The target is a PIN domain-containing protein from Candidatus Methanosuratincola, or possibly one domain of it.

Target sequence: MALSSDSRRLVILDTNILIYSASKPFNLESEMRQIGFTQIVVPSFVLDELQCIGRGADKRGRFARLAIRIAQGFIRLDAHVEGSDVDEKILRLAKEKRCAVATADSALRRRLISDGIRVLLLKDRRIIDATE

Starting minibinder: QRRNRSNRSRIRYIIQILRRLLKSSGANSPVARIARKFIRKLEASDGNYTEAFYEFLEKYGDKLSDEELDLLFDIFLALL

Predicted starting complex, target first:
């Protein structure tokens, strides 16, 4: 059965890495593929948060709207996961899928690493594996 | 790279629309001046409008008003 190897090629994107990737001359899909991720997933609750931020008239709102457009090129997952906030939902979804998470949030990174979840970071316009 | 020819046609079309809009508004407004600067960047880009957008944003982004930024982002979204 190849299901576990498929989940090792699967990455969940959080909200802040999508906004960050939209703020830079950065091809998130290309970078993920170069390090072996072929299934790039945006959960429905992340899209909901982006839409909320995207209502803003500020700079972050502008990049959030751009991030929504970029996210159209990724796999959308209608995810109904219990959690008090988006970070908790990402944690539970990553455990359920046994997959990696890409984030720019240090607090979420620390929680993910402590739970044994593989974490990818954006650093200097590159994706790096923070669990190594 | 092979798509730059198609992108150049899209850029020309968007620029044509923008120039018509700029004629109907104040030609020396700060928004019109930023639009003309970005149009020149797009014309020089040889179809690489993504690079042109982010280079322009890096150079001018922190100096632009909300109205100027909204225009810049609207142009980029129309090209995507």
């Amino acid at each position: 059965m190849a299901l576990s190897s498929d989940s090792r090629r699967l990455v969940i994107l959080d909200t802040n890495i999508l906004i960050y990737s939209a703020s830079k001359p950065f091809n998130l899909e290309s970078e993920m593929r170069q390090i072996g991720f072929t299934q790039i997933v945006v959960p429905s609750f992340v899209l909901d948060e982006l839409q909320c931020i995207g209502r803003g008239a500020d700079k972050r709102g502008r990049f959030a709207r751009l991030a929504i457009r970029i996210a159209q090129g990724f796999i959308r997952l209608d995810a109904h996961v219990e959690g008090s906030d988006v970070d908790e939902k990402i944690l539970r979804l990553a455990k359920e899928k046994r997959c990696a998470v890409a984030t720019a949030d240090s607090a979420l990174r620390r929680r993910l690493i402590s739970d044994g979840i593989r974490v990818l970071l954006l650093k200097d316009r590159r994706i790096i594996d923070a669990t190594e | 790279q092979r798509r730059n020819r198609s992108n150049r046609s899209r850029i020309r079309y968007i620029i044509q629309i923008l120039r018509r809009l700029l004629k109907s508004s104040g030609a020396n407004s700060p928004v019109a001046r930023i639009a003309r600067k970005f149009i020149r960047k797009l014309e020089a880009s040889d179809g690489n409008y993504t690079e042109a957008f982010y280079e322009f944003l890096e150079k001018y982004g922190d100096k632009l008003s909300d109205e100027e930024l909204d225009l810049l982002f609207d142009i980029f979204l129309a090209l995507l």

All structures and binding outcomes here come from computer prediction, not from experiment.

## Variant 1: D66E

Binder D66, in helix 4, holds target R62 through a salt bridge and a backbone hydrogen bond. What happens if D66E keeps the charge but lengthens the side chain?

Prediction: The variant ranks far worse than the starting design, which remains the baseline, the best design so far. The model cannot place it reliably on the target. Charge alone is evidently insufficient, and aspartate's short reach may matter.

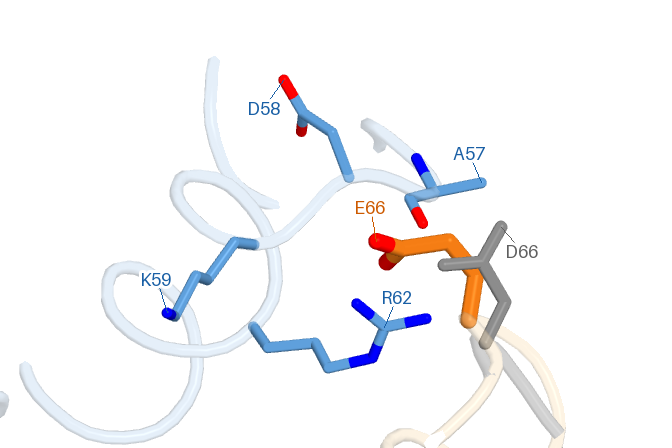
D66E overlaid on the baseline pose near target A57, D58, K59 and R62, with the old side chain gray, the new one orange and target residues blue. Dashes in these pictures mark polar contacts in a single prediction; the description keeps to bonds found in a majority of the models.

## Variant 2: A52V/F73M

Binder A52, in helix 3, has no consistent target contact, while F73, in helix 4, rests against target R62, F63 and L66. How does A52V/F73M fare?

Prediction: It is far less likely to bind, by the model, and has no dependable pose. Losing a central aromatic ring is a plausible cause, but this pair cannot separate the swaps.

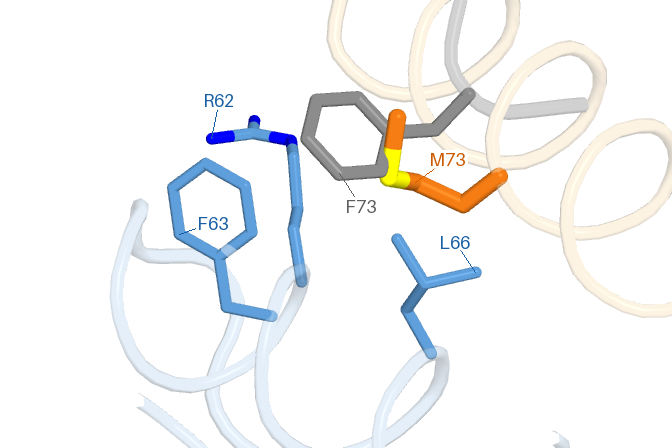
F73M overlaid on the baseline pose, with target R62, F63 and L66.

## Variant 3: E58D/L69A

Binder E58, in helix 3, makes no lasting contact with the target, and L69, in helix 4, leans on target R62. What comes of shortening both with E58D/L69A?

Prediction: The pair is predicted to improve binding and becomes the baseline. Binder D58 also lacks a lasting contact, and A69 still touches target R62. Alanine favors helices and may leave the arginine more room, though either swap could be responsible.

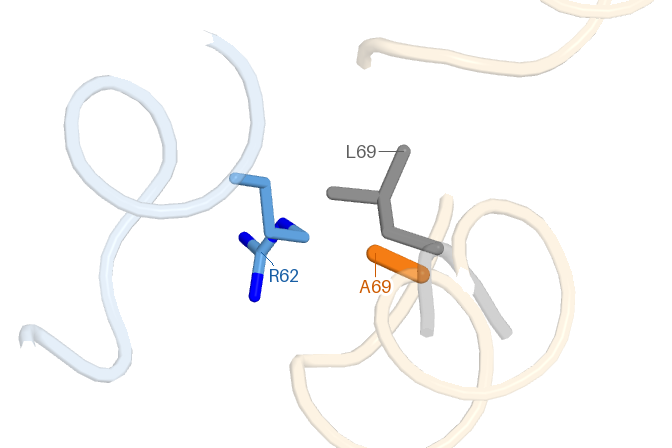
L69A beside target R62.

## Variant 4: F53M/Y54W

In binder helix 3, F53 touches target L66. Y54 hydrogen-bonds to the backbone of target A22 and lies against A22, S23, K24 and P25. What does F53M/Y54W do?

Prediction: It underperforms badly in silico, with no clear placement on the target. Tryptophan is bulkier than tyrosine and lacks its hydroxyl, while methionine gives up a flat ring. Either change might spoil the fit.

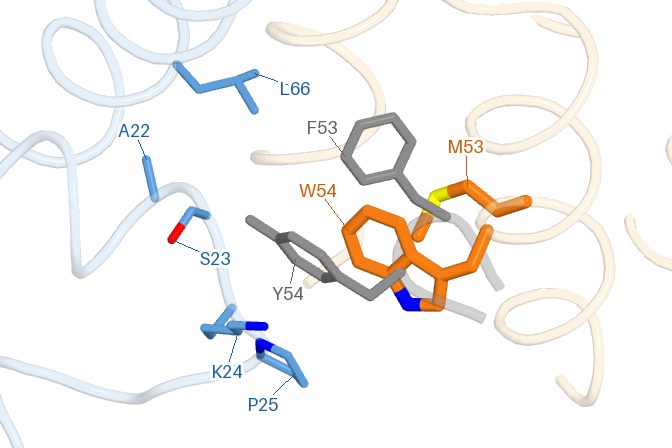
F53M/Y54W overlaid on the baseline pose, with target A22, S23, K24, P25 and L66.

## Variant 5: A35I

Binder A35 sits in helix 2, without a regular target contact. Does the larger hydrophobic side chain of A35I matter?

Prediction: The variant ranks about level with the baseline and is not kept. I35 does not engage the target either, which probably explains the indifference.

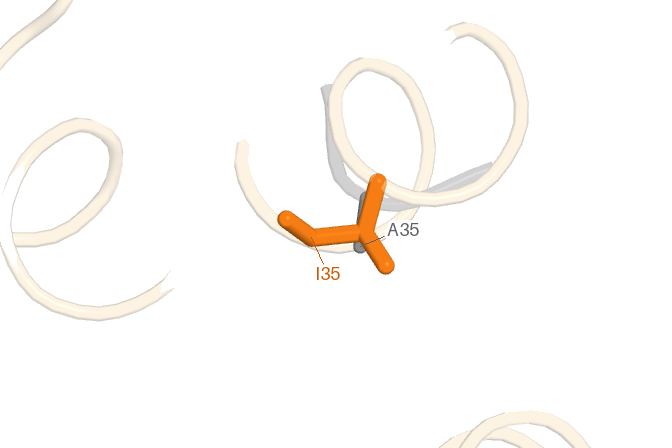
A35I, with no target residue near enough to draw.

## Variant 6: F73D/F76Y

Binder F73 contacts target R62, F63 and L66, and its helix 4 neighbor F76 also meets L66. How does the more polar pair F73D/F76Y compare?

Prediction: Binding is predicted to be far worse, and the pose is uncertain. Aspartate might pair with an arginine, but burying its charge against target F63 and L66 is probably costly. The effect of the added hydroxyl at 76 cannot be separated out.

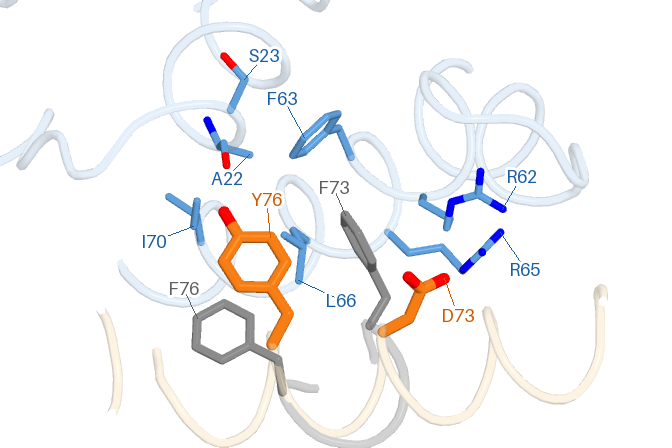
F73D/F76Y overlaid on the baseline pose, with target residues including R62, F63, R65 and L66.

## Variant 7: L57F

Binder L57, in helix 3, sits against target F63. What follows when L57F offers that ring an aromatic partner?

Prediction: The swap is predicted to impair binding severely, leaving no trustworthy pose. Aromatic rings can pack well together, but this space may suit leucine's particular shape.

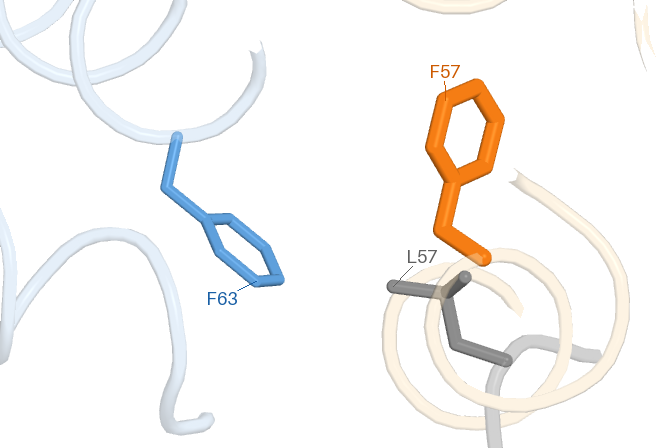
L57F beside target F63.

## Variant 8: F73Y

The ring of binder F73 lies on target R62, F63 and L66. What if F73Y keeps the ring and adds a hydroxyl?

Prediction: The variant ranks far below the baseline, and the model finds no convincing complex. The site probably lacks room or a hydrogen-bond partner for the hydroxyl, so being aromatic is not enough.

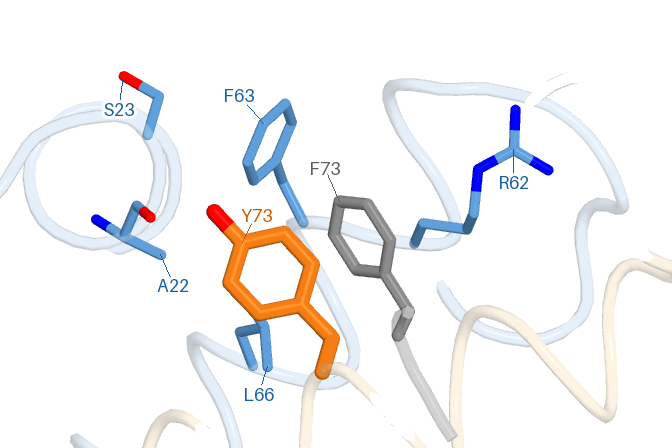
F73Y overlaid on the baseline pose, with target A22, S23, R62, F63 and L66.

## Variant 9: D70N

Binder D70, in helix 4, forms a salt bridge with target R62. What is the effect of D70N, which keeps the size and removes the charge?

Prediction: It is far more likely to bind, by the model, and joins E58D/L69A in the baseline. N70 hydrogen-bonds to target R62, R65 and the backbone of A57, and also nestles against R62. An amide can both donate and accept hydrogen bonds, which likely lets it link the target's loop and helix. Binder D66 still supplies a counter-charge for target R62.

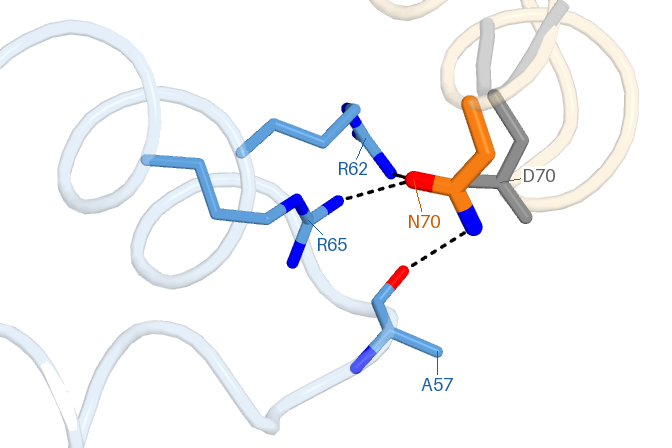
D70N with target A57, R62 and R65.

## Variant 10: L57M/F73M

Binder L57 touches target F63, which F73 also contacts along with R62 and L66. How do the flexible side chains of L57M/F73M serve here?

Prediction: The pair falls far behind the new baseline in silico and yields no reliable pose. Both swaps stay hydrophobic, so shape around target F63 may be what matters, though their shares are unknown.

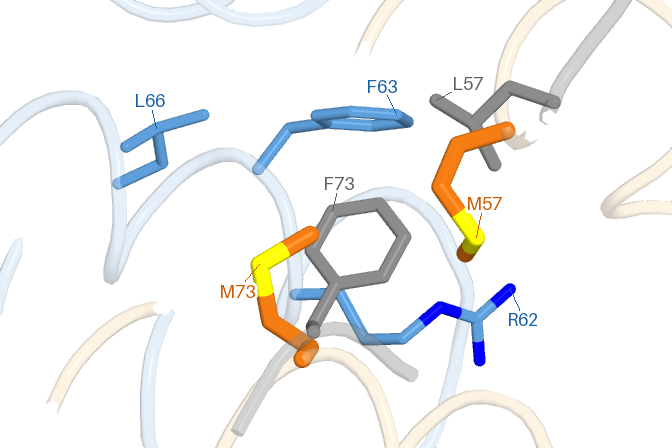
L57M/F73M with target R62, F63 and L66.

## Variant 11: F73M

What does F73M do alone, replacing only the binder ring that meets target R62, F63 and L66?

Prediction: It is predicted to bind far worse, with its placement unresolved. This swap is therefore enough to cause a large loss. A rigid, flat ring probably fills the site better than a slender, flexible chain.

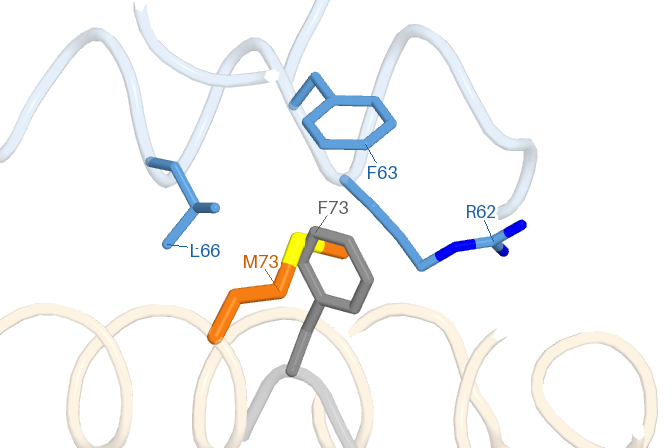
F73M alone, overlaid on the baseline pose with target R62, F63 and L66.

## Variant 12: F73M/L77I

Binder L77, one helix turn from F73, lies against target R65, L66 and R69, extending the patch that F73 covers at R62, F63 and L66. Where does F73M/L77I land?

Prediction: It ranks far worse, although it has a defined pose. M73 and I77 keep their predecessors' partners, binder D74 gains a salt bridge to target R65, and binder F53 loses target L66. Touching the same residues apparently does not guarantee an equally good fit. F73M could account for the drop without any harm from L77I.

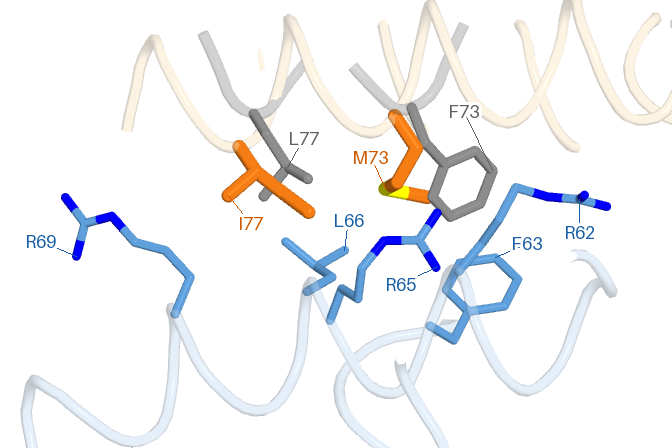
F73M/L77I with target R62, F63, R65, L66 and R69.

## Variant 13: F73M/I75T

Binder I75, in helix 4, has no persistent target contact, unlike F73 with its hold on target R62, F63 and L66. What results from F73M/I75T?

Prediction: These swaps are predicted to impair binding greatly. M73 keeps the same partners, and T75 gains none. Binder Y54 picks up target L66, but F53 and F76 lose it, and N70 no longer packs against target R62. The missing ring may unsettle its neighbors, though I75T could contribute.

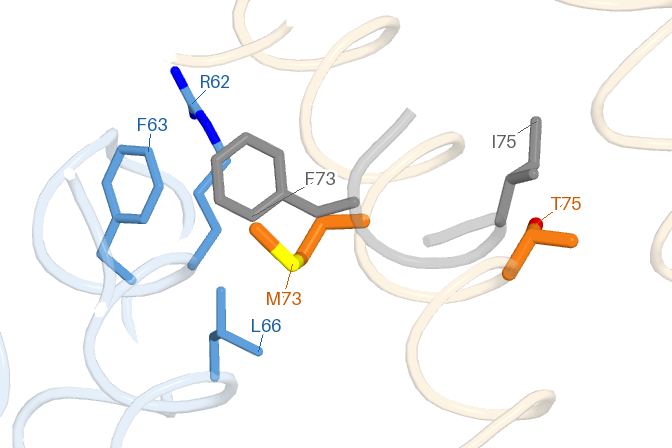
F73M/I75T with target R62, F63 and L66.

## Variant 14: D66K

In the current baseline, binder D66 is salt-bridged to target R62. How does the model respond when D66K reverses the charge?

Prediction: The variant underperforms by a wide margin and has no credible pose. Lysine removes the salt bridge and is probably repelled by the target's arginines. Together with D66E, this suggests that the position needs both a negative charge and a short side chain.

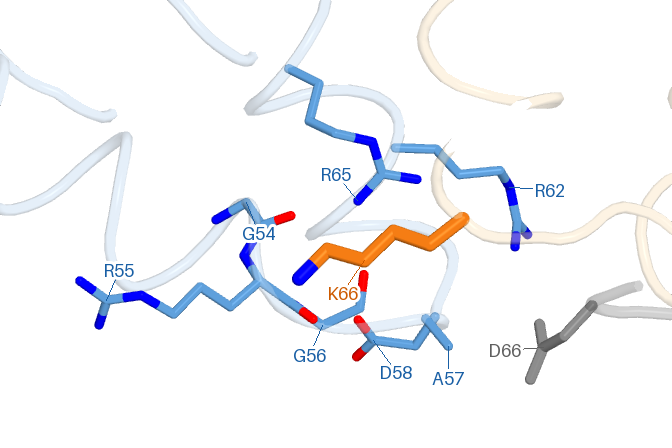
D66K overlaid on the baseline pose, with target residues including R55, D58, R62 and R65.

## Variant 15: A69V

Binder A69 rests against target R62. What does the extra hydrophobic bulk of A69V bring?

Prediction: It is much less likely to bind, by the model, which cannot settle on a pose. Size alone is a poor explanation, since the larger leucine contacts R62 in the starting design. Valine branches close to the backbone, which may strain the helix or crowd the arginine.

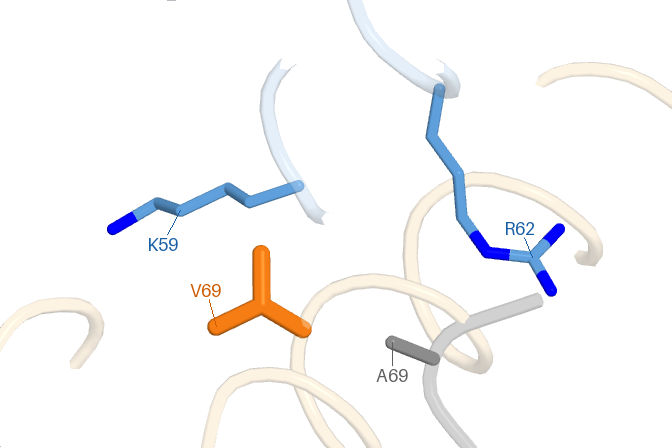
A69V near target K59 and R62.

## Variant 16: R10N/L57M

Binder R10, in helix 1, makes no sustained target contact, while L57 meets target F63. How does R10N/L57M compare with the baseline?

Prediction: It ranks far lower, without a secure pose. L57M is the likelier cause, since it alters a contact and L57F also ranks poorly. It is never tested alone, however, so R10N may play a part.

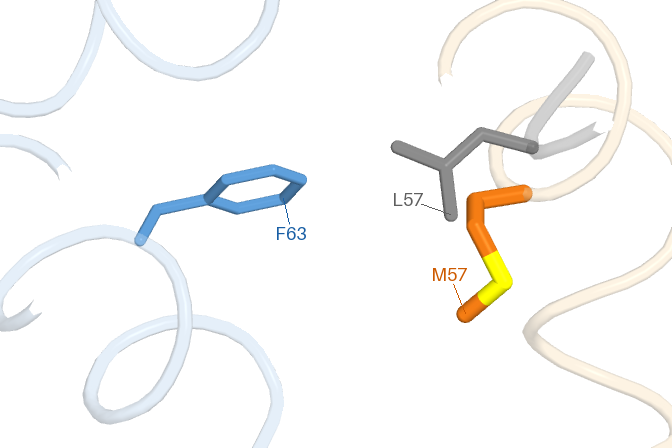
L57M beside target F63.

## Variant 17: N7R/F73M

Binder N7, in helix 1, has no stable target contact, and F73 sits on target R62, F63 and L66. What happens with N7R/F73M?

Prediction: Predicted binding is far worse, and no firm pose emerges. The result resembles F73M alone, with no sign that the added arginine compensates.

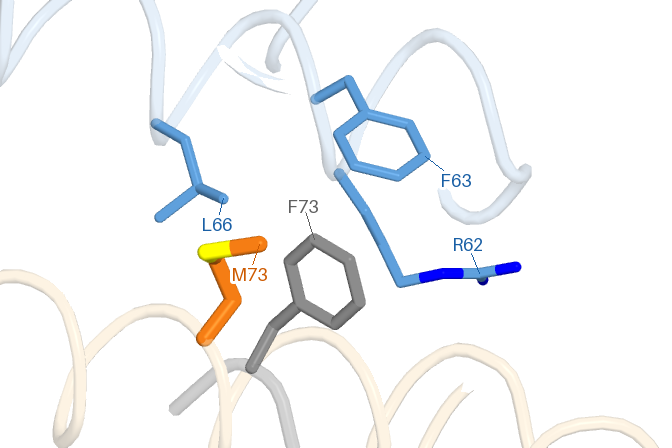
F73M from N7R/F73M, overlaid on the baseline pose with target R62, F63 and L66.

## What the predictions favor

The best design overall carries E58D/L69A/D70N. It ranks far better than the start, and its modelled interface is confident.

Final sequence: QRRNRSNRSRIRYIIQILRRLLKSSGANSPVARIARKFIRKLEASDGNYTEAFYEFLDKYGDKLSDEEANLLFDIFLALL

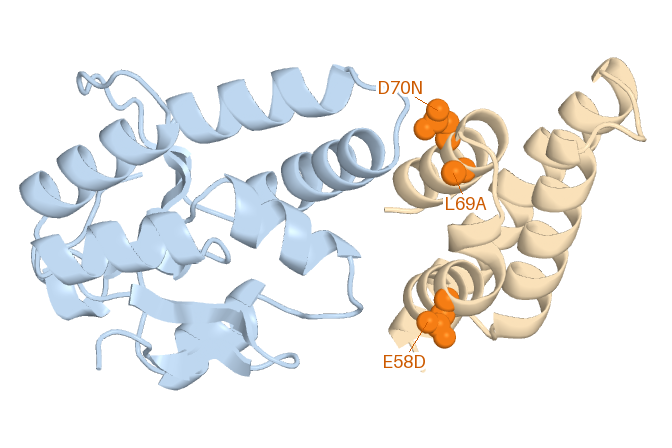
The final complex, with the target pale blue, the binder pale orange and side chains that differ from the start as orange spheres.

The predictions favor closely fitted hydrophobic side chains from binder helices 3 and 4 over target F63 and L66. Phenylalanine at binder 73 is the best-supported requirement, with leucine at 57 against target F63. Binder F53, F76 and L77 surround target L66. At the edges, binder Y54 hydrogen-bonds to the backbone of target A22, and the backbone of binder L80 bonds to target R69. These supporting positions are never changed alone, so their preferences are less certain.

Around target R62, the model prefers a short acid at binder 66, alanine at 69 and asparagine at 70, whose neutral amide also reaches target R65 and the A57 backbone. It disfavors glutamate or lysine at 66, valine at 69, phenylalanine at 57, and methionine or tyrosine at 73. Even conservative swaps at these positions carry a large predicted cost, so a side chain needs to suit the site's shape and hydrogen bonding as well as its charge.